# Changing an antibody Fv against PriB

The target is replication restart protein PriB from Neisseria meningitidis serogroup C.

Target sequence (residues cited without a prefix): MGFNNLVSLAALIEKVFPIRYTPAGISVLDIILKHESWQKENGQQCFVQLEIPARILGRQAEEWQYRQGVYVHVEGFLAQKSRRSLMPMLRIQNIKEYKG

Starting Fv (heavy chain H: and light chain L:, each numbered sequentially): VH: EVQLVESGGGLVQPGGSLRLSCAASGFTLSDYSMNWVRQAPGKGLEWVGEILSKLLGGTTHYAESVKGRFTISRDDSKNSLYLQMNSLKTEDTAVYYCARDDLDKGYYKDRNFGFAPWGQGTTVTVSS VL: DIVMTQTPLSLSVTPGQPASISCKSSQSLLSIDGSEPLNWVLQKPGQSPQRLIYEADKRDSGVPDRFSGSGSGTDFTLKISRVEAEDVGVYYCMQYDDDSTFGQGTKLEIK

Predicted complex (target, then binder):
Amino acid sequence: MGFNNLVSLAALIEKVFPIRYTPAGISVLDIILKHESWQKENGQQCFVQLEIPARILGRQAEEWQYRQGVYVHVEGFLAQKSRRSLMPMLRIQNIKEYKG
Amino acid sequence: EVQLVESGGGLVQPGGSLRLSCAASGFTLSDYSMNWVRQAPGKGLEWVGEILSKLLGGTTHYAESVKGRFTISRDDSKNSLYLQMNSLKTEDTAVYYCARDDLDKGYYKDRNFGFAPWGQGTTVTVSS
Amino acid sequence: DIVMTQTPLSLSVTPGQPASISCKSSQSLLSIDGSEPLNWVLQKPGQSPQRLIYEADKRDSGVPDRFSGSGSGTDFTLKISRVEAEDVGVYYCMQYDDDSTFGQGTKLEIK
Repeated sequence: MGFNNLVSLAALIEKVFPIRYTPAGISVLDIILKHESWQKENGQQCFVQLEIPARILGRQAEEWQYRQGVYVHVEGFLAQKSRRSLMPMLRIQNIKEYKG
Repeated sequence: EVQLVESGGGLVQPGGSLRLSCAASGFTLSDYSMNWVRQAPGKGLEWVGEILSKLLGGTTHYAESVKGRFTISRDDSKNSLYLQMNSLKTEDTAVYYCARDDLDKGYYKDRNFGFAPWGQGTTVTVSS
Repeated sequence: DIVMTQTPLSLSVTPGQPASISCKSSQSLLSIDGSEPLNWVLQKPGQSPQRLIYEADKRDSGVPDRFSGSGSGTDFTLKISRVEAEDVGVYYCMQYDDDSTFGQGTKLEIK
């Protein structure tokens, strides 16, 4: 099935975990993203806060491993944190520094 | 009391098949992910595979050494876990244990506390 | 697979003396939630394995306080402050993220 699964989020890199590697040697960086914003829901302004685990693979993992405290734009998709957990994780496809 | 009891071990020739059982009591087996772990004579522990809880989708995963030859299943009506072993090799000789994942009771299952309890084991000998 | 390496593989201890077992993982075990998915497991002679320590440093219910786990990342330690005769057996470290892997085991004996 070609179902869409796309998330776009501006967030703070609140925490960065030690870089890891898959058996194939692909770099894996796990981070915690913190998001705060005002959103309109059913005609009302809502202040929303969220912390979500996220994962970056490959060269981007190496490039971002020392960037705790940086505001970013991320694009990616949601998946389970692991096969043993229903907790959602954002699998990051694109990440760049946020300018406002 | 939470308890696991394995059975079905025995002597089998290379290339043969055997089915192990693990009977659970004191808890509903399908609420937990379950594992098979083996120990060859004089050797350490080796994870064989798992079946995830119903909530986590009930999927199975295997160590490379047994993938394609071993199949894990469960029967909820009997509160039992099974290991079907096909194409057995002499290196499959071991005591086989079942073990339960000790998971966080929360909806997200975001913490795993390892294996508890373990069963008493059942011996499989693969020999000509 | 994450390789778990234990040292020493064998340990002979006079009763009442301390013991220490090291476990090193080939990659960091630190989870996103700040936990370490590491067990210490004891297999006493003729018995099945039993969990002693979970999340690297938390004692299972009923485990004597002379057992303690410590460490983070790739380096973990099990300590027994005063070894007793009932502590004999083989000690394994085990990681349990996706695929579980065990160290080689450390056999503890009484002198």

Every structure here is a prediction, and every binding outcome is inferred from those structures rather than measured.

1. What happens if we make H:K105Y in CDR-H3, where lysine has no lasting target contact, and L:S31D in CDR-L1, where serine only grazes F17? Predicted affinity falls, and the starting design remains the parent, the best so far on which each trial builds. The variant cannot be placed reliably on PriB, so there are no contacts to explain the loss.

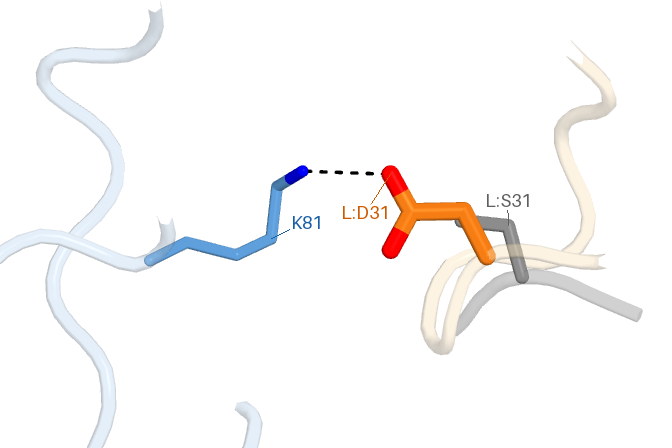
L:S31D beside target K81, with the old side chain gray, the new one orange and target residues blue, as in all the close-ups. In every panel, a dashed line is a polar contact in that particular model; the description keeps to bonds found in a majority of the models.

2. How about H:N112L in CDR-H3 with L:D98E in CDR-L3, replacing an asparagine that brushes R84 and an aspartate whose backbone hydrogen bonds to it? This is a better predicted binder and becomes the parent. H:L112 rests against R84, while L:E98 forms a salt bridge with R55 and lies against S82. L:S100 also gains a hydrogen bond to R84. Glutamate's extra reach and leucine's nonpolar surface may both help, but we cannot separate them.

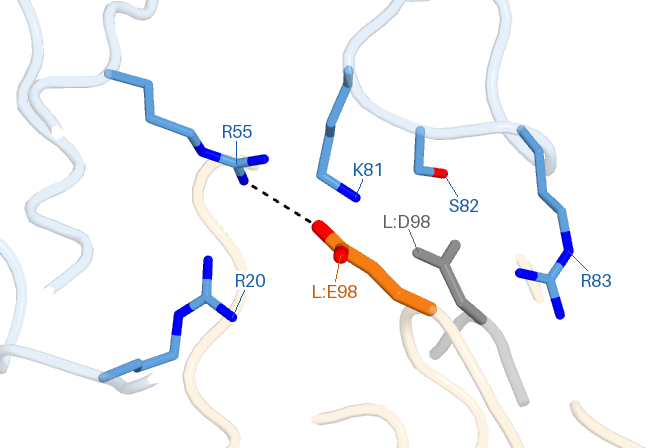
L:D98E among target R20, R55, K81, S82 and R83.

3. H:L52 in CDR-H2 lies against R83, so what does H:L52E do by offering that arginine an opposite charge? The variant comes out far behind in the prediction and is dropped. It has no dependable binding position to inspect. One possibility is that this site needs leucine's fit against the arginine's carbon chain, where a carboxylate would be costly to strip of water.

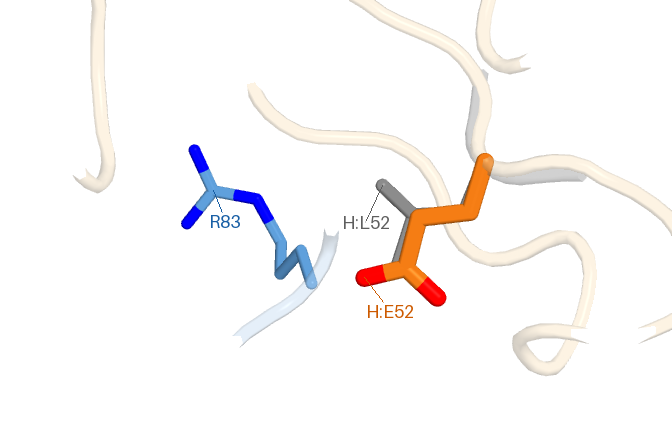
H:L52E near target R83, with the old binder laid onto the new pose.

4. What if L:Q27Y in CDR-L1 joins L:Y96Q in CDR-L3? L:Q27 touches R20 and Y21 and hydrogen bonds to the Y21 backbone, while L:Y96 hardly reaches R84. We get a poorer predicted binder and keep the parent. L:Y27 retains only R20, and the neighboring L:S28 loses P18. A backbone hydrogen bond from L:Q96 to R84 is new, but it plausibly fails to repay the lost hold on Y21.

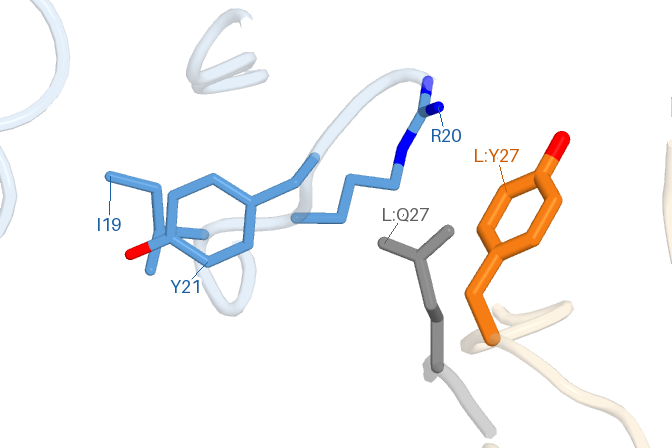
L:Q27Y alongside target I19, R20 and Y21.

5. How does CDR-L1 respond to L:S31H with L:I32V? The serine skims F17 and K81, and the isoleucine nestles among target F17, D30, I32, P53, K81 and M89. Predicted affinity hardly moves, and neither change is kept. Histidine stays as marginal as serine, while valine gives up K81 and M89 but holds the rest. The smaller branched residue seems adequate for this largely nonpolar patch, though new H:Y108 contacts with L86 and M87 could mask a cost.

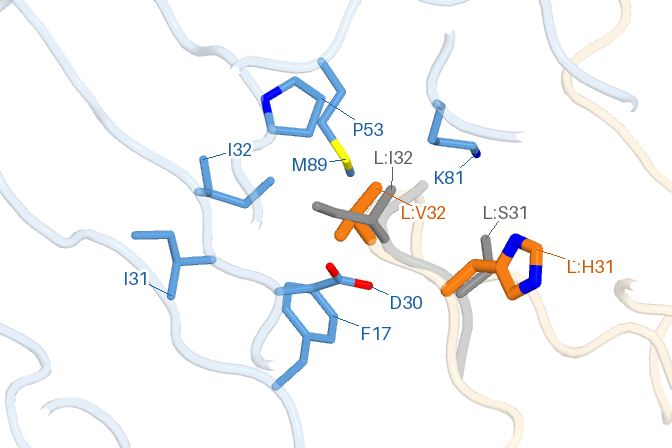
L:I32V and L:S31H with target residues including F17, D30, I32, P53, K81 and M89.

6. And if L:I32V, in that same patch, is paired with H:D101F in CDR-H3, where aspartate now only grazes R84? The pair comes out ahead in the prediction, and both changes enter the parent. H:F101 presses against R84. L:V32 contacts F17, D30, P53, M87 and M89, and L:D33 also reaches M87. An aromatic face suits arginine's flat, charged end, which may explain the gain, although neither change has been tested alone.

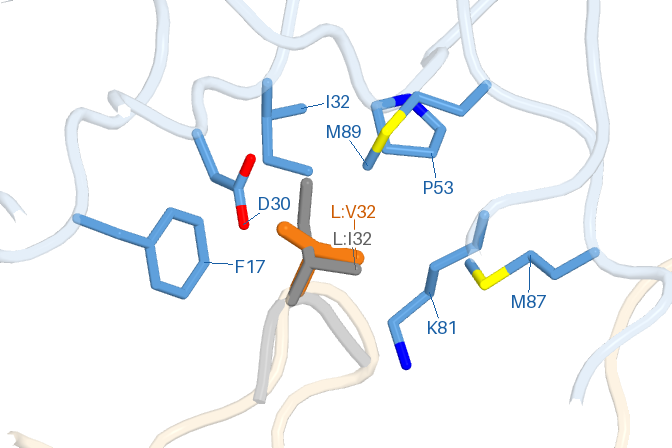
L:I32V amid target F17, D30, I32, P53, K81, M87 and M89.

7. What follows from H:E50Y, at a CDR-H2 glutamate that forms salt bridges with R83 and R84? Predicted affinity falls, so the glutamate stays. Tyrosine leans on R84 and hydrogen bonds to it, but it has no charge and does not engage R83. These adjacent arginines in the target loop probably need an acidic partner here, and new backbone bonds from H:Y108 to S85 and L86 apparently do not compensate.

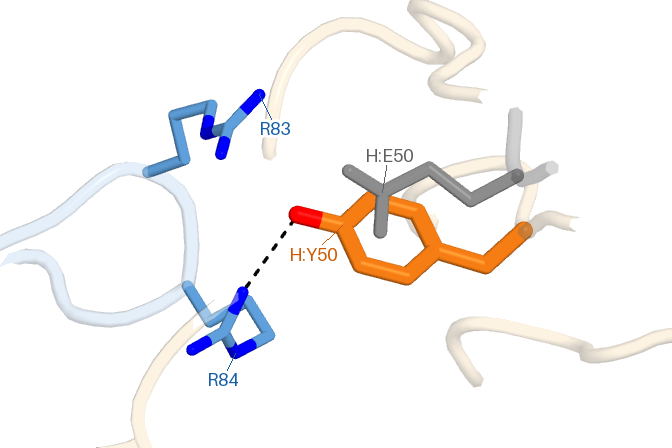
H:E50Y facing target R83 and R84.

8. What do we get from H:L52Y and L:D97Y, replacing the leucine against R83 and a CDR-L3 aspartate paired with K81? The result is a far poorer predicted binder, and it is set aside. No trustworthy arrangement of the complex emerges. Crowding by the rings or loss of the salt bridge could be responsible, but we have no contacts to decide between them.

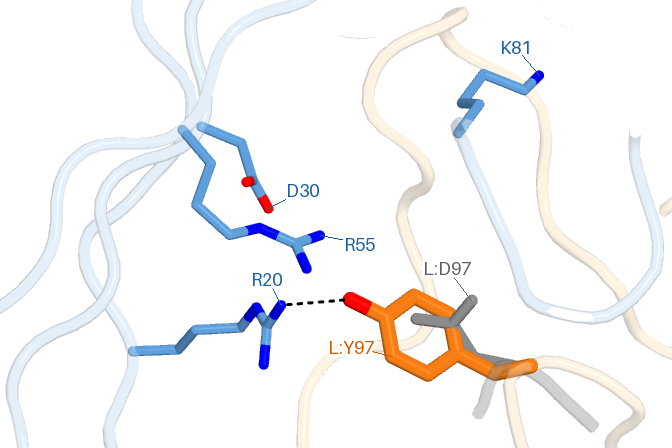
L:D97Y with target R20, D30, R55 and K81.

9. L:S31 hydrogen bonds to K81 in the current parent, so what does L:S31F do alone? Predicted affinity falls sharply, and serine is retained. The ring touches K81 but cannot replace the hydrogen bond, and L:D97 switches its salt bridge from K81 to R20. A bulky, wholly nonpolar side chain seems to disturb the polar surroundings of this lysine.

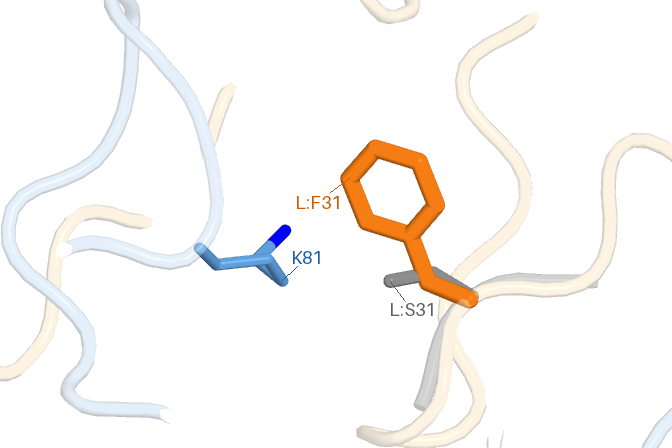
L:S31F next to target K81.

10. Does it matter if neighboring acids trade lengths, through L:D97E and L:E98D? L:D97 pairs with K81, while L:E98 pairs with R55, touches S82 and bonds to R83 through its own backbone. The swap comes out behind in the prediction and is discarded. L:E97 turns to R20, and L:D98 makes just a backbone hydrogen bond to R84. Net charge is unchanged, which suggests that the placement of the charges matters.

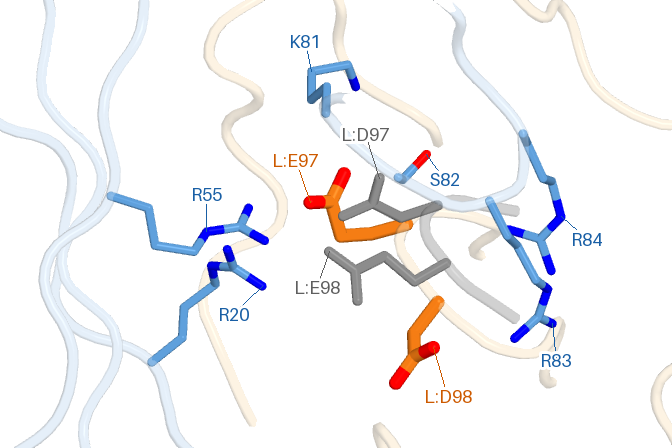
L:D97E and L:E98D among target R20, R55 and K81 through R84.

11. What about H:L112F with L:S31D, when the leucine now only brushes R84 and the serine hydrogen bonds to K81? The prediction puts this level with the parent, which stays. H:F112 lies against R84 and S85, and L:D31 forms a salt bridge with K81. Losses elsewhere, including L:Q27 against R20 and L:V32 against M89, may cancel those gains. Trial 1 also contained L:S31D, so its setting or its companion change appears to matter.

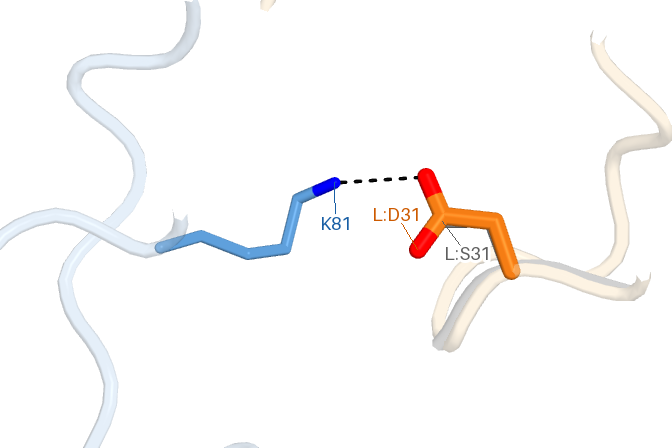
L:S31D shown with target K81.

12. Where do H:L56N in CDR-H2 and H:D102E in CDR-H3 take us? The leucine rests on R84 and L86, and the aspartate has no persistent target partner. Predicted affinity is about the same, and the parent stands. H:N56 hydrogen bonds to the R83 backbone, while H:E102 remains unengaged. At H:56, a polar bond may be a roughly even trade for nonpolar contact.

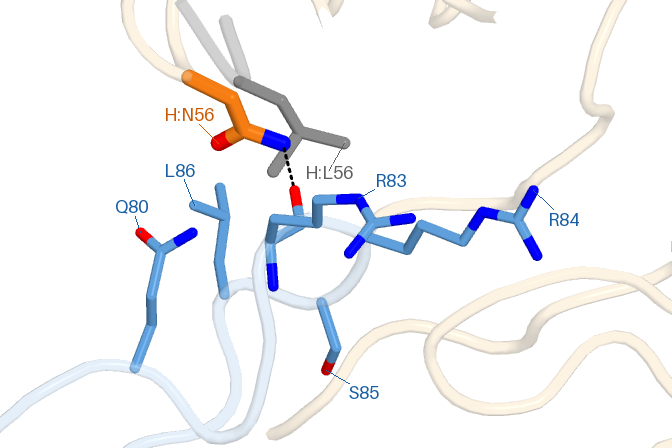
H:L56N beside target Q80 and R83 through L86.

13. What happens when H:D110W and H:L112W put large rings into CDR-H3? The aspartate hydrogen bonds to the L86 backbone, and the leucine skims R84. The variant is neither a better nor a poorer predicted binder and is not adopted. H:W110 spreads over S85, L86, M87 and P88, and H:W112 meets S85. The loop seems to have room for bulk, but the added contact may only repay the lost hydrogen bond.

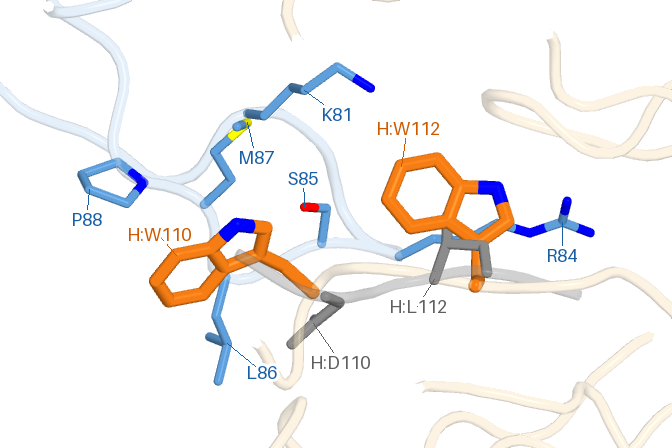
H:D110W and H:L112W with target K81 and R84 through P88.

14. How do L:Q27F and L:S31E fare together? The glutamine touches R20 and hydrogen bonds to the Y21 backbone, and the serine bonds to K81. They come out far behind in the prediction, leaving the parent unchanged. L:F27 lies against R20 and Y21 without the hydrogen bond. L:E31 gains a salt bridge to K81 as L:D97 loses its own. Either the missing bond or competition for the lysine could account for the drop.

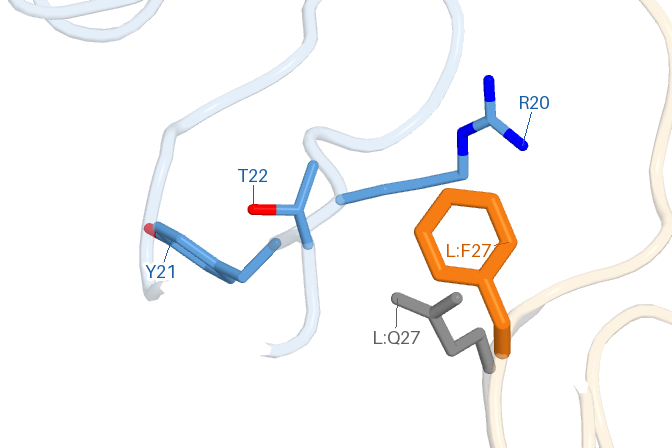
L:Q27F near target R20, Y21 and T22, with the old binder superimposed on the new pose.

15. What does H:L55K do to a CDR-H2 site where leucine sits against target L86? Predicted affinity rises slightly, and this becomes the parent. Lysine still touches L86, presumably with its carbon chain while its charged tip stays in water. The only other contact difference is the loss of the H:D110 hydrogen bond to the L86 backbone, so the contacts do not explain the small gain.

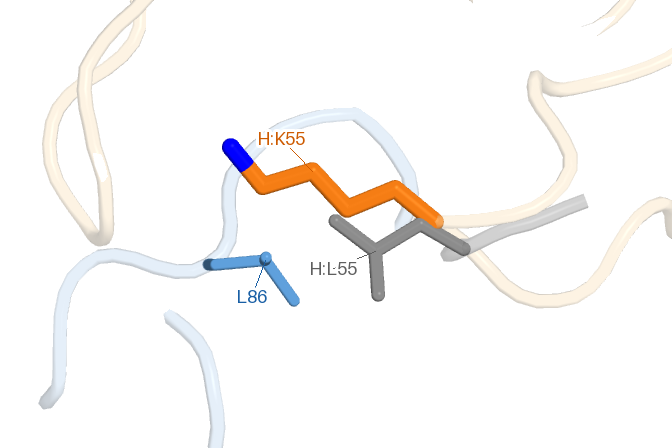
H:L55K alongside target L86.

16. What if L:S31L and L:S100W replace the CDR-L1 and CDR-L3 serines that hydrogen bond to K81 and R84, respectively? This is a much poorer predicted binder, so both serines stay. L:L31 makes only glancing contact with F17 and K81. L:W100 lies against R84 without a hydrogen bond, and L:Y96 loses its backbone bond to that arginine. Removing small polar partners from basic residues probably hurts, though we cannot divide the blame.

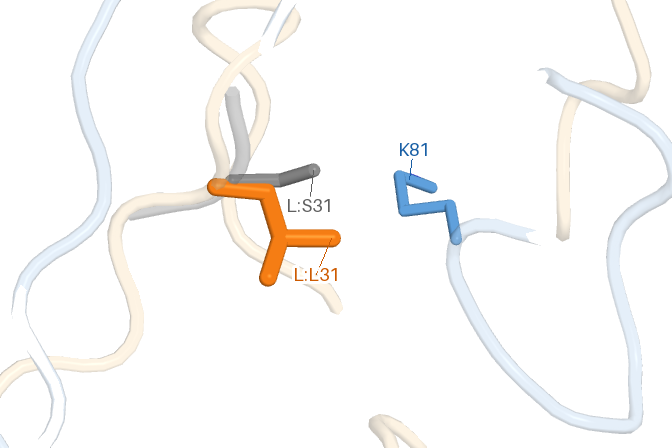
L:S31L close to target K81.

17. How does H:L112D combine with L:E98D? The leucine just reaches R84, while the glutamate now bridges to R20 and R55, touches S82 and makes a backbone bond to R83. Predicted affinity holds roughly steady, and we keep the parent. H:D112 has no lasting contact, but L:D98 finds a salt bridge with R83 and backbone bonds to R83 and R84. That substitute charge partner, which it lacks in trial 10, may make the shorter acid tolerable here.

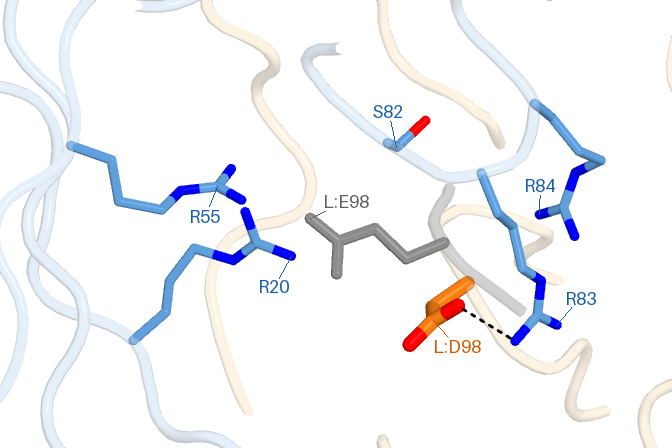
L:E98D among target R20, R55, S82, R83 and R84.

18. What comes of H:K109L, at a CDR-H3 lysine resting against M87? The variant ties with the parent in the prediction and is not carried forward. Leucine keeps M87 and adds L86. As in trial 13, covering more of this nonpolar stretch seems to bring little, perhaps because the contact remains partly exposed to water.

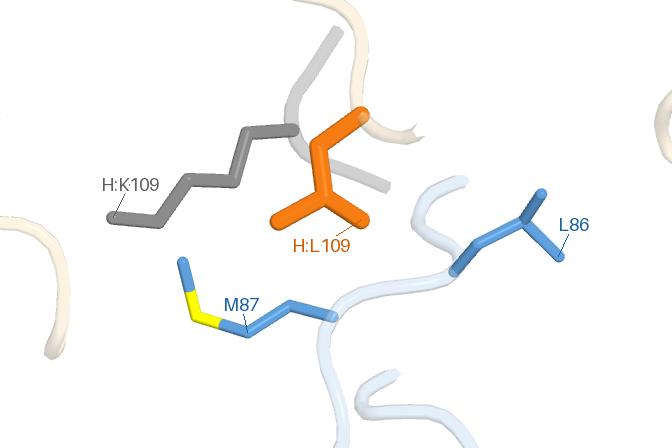
H:K109L beside target L86 and M87.

19. What does L:Q27F do by itself, replacing the glutamine that touches R20 and Y21 and bonds to the Y21 backbone? Predicted affinity falls steeply, and glutamine stays. The ring keeps only R20, and L:E98 loses its contacts with R55, S82 and R83. This time the loss belongs to a single change. Every aromatic replacement tried here lacks the bond to Y21, suggesting that the amide helps seat the light chain.

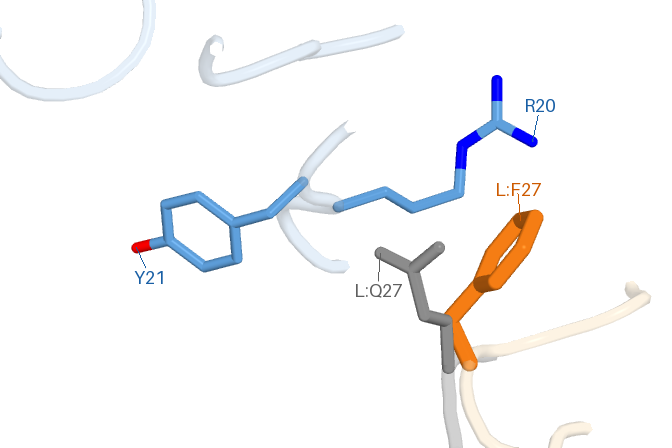
L:Q27F with target R20 and Y21.

The best design overall is the parent from trial 15, carrying H:L55K, H:D101F, H:N112L, L:I32V and L:D98E. It is a far better predicted binder than the starting Fv, with moderate confidence in its modelled interface.

Final sequence: VH: EVQLVESGGGLVQPGGSLRLSCAASGFTLSDYSMNWVRQAPGKGLEWVGEILSKKLGGTTHYAESVKGRFTISRDDSKNSLYLQMNSLKTEDTAVYYCARFDLDKGYYKDRLFGFAPWGQGTTVTVSS VL: DIVMTQTPLSLSVTPGQPASISCKSSQSLLSVDGSEPLNWVLQKPGQSPQRLIYEADKRDSGVPDRFSGSGSGTDFTLKISRVEAEDVGVYYCMQYDEDSTFGQGTKLEIK

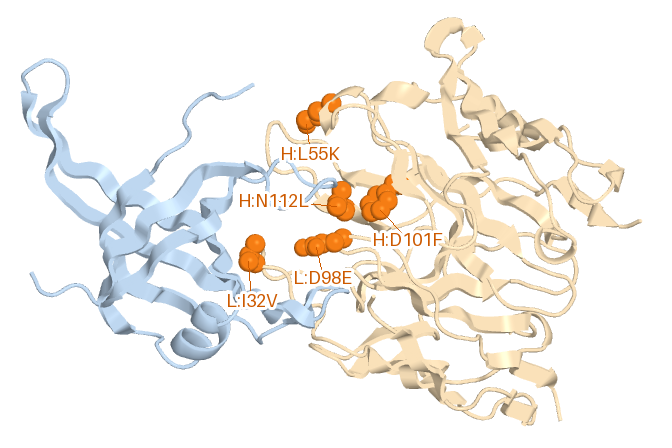
The whole final complex, with the target pale blue, the binder pale orange and side chains that differ from the start as orange spheres.

So what does PriB want from a binder? Around R83 and R84, the predictions favor a mixture of charge, close fit and hydrogen bonds. That means an acid at H:50 and leucine at H:52, each supported by a single change, and probably an aromatic ring at H:101 and a small hydroxyl at L:100. The backbone from L:96 to L:99 also bonds to these arginines. Aspartate at L:97 with glutamate at L:98, which reaches R20 and R55, is the favored arrangement of acids, although aspartate at L:98 can find another partner.

Along CDR-L1, the predictions favor glutamine at L:27 for the Y21 backbone, a polar residue such as serine at L:31 for K81, and branched nonpolar residues at L:30 and L:32 against F17. They argue against aromatic rings at L:27, phenylalanine at L:31, tyrosine at H:50 and glutamate at H:52, even with an arginine next to it. H:55, H:56, H:109, H:110 and H:112 look more forgiving, but simply adding contact with S85 through P88 does not raise predicted affinity in these trials.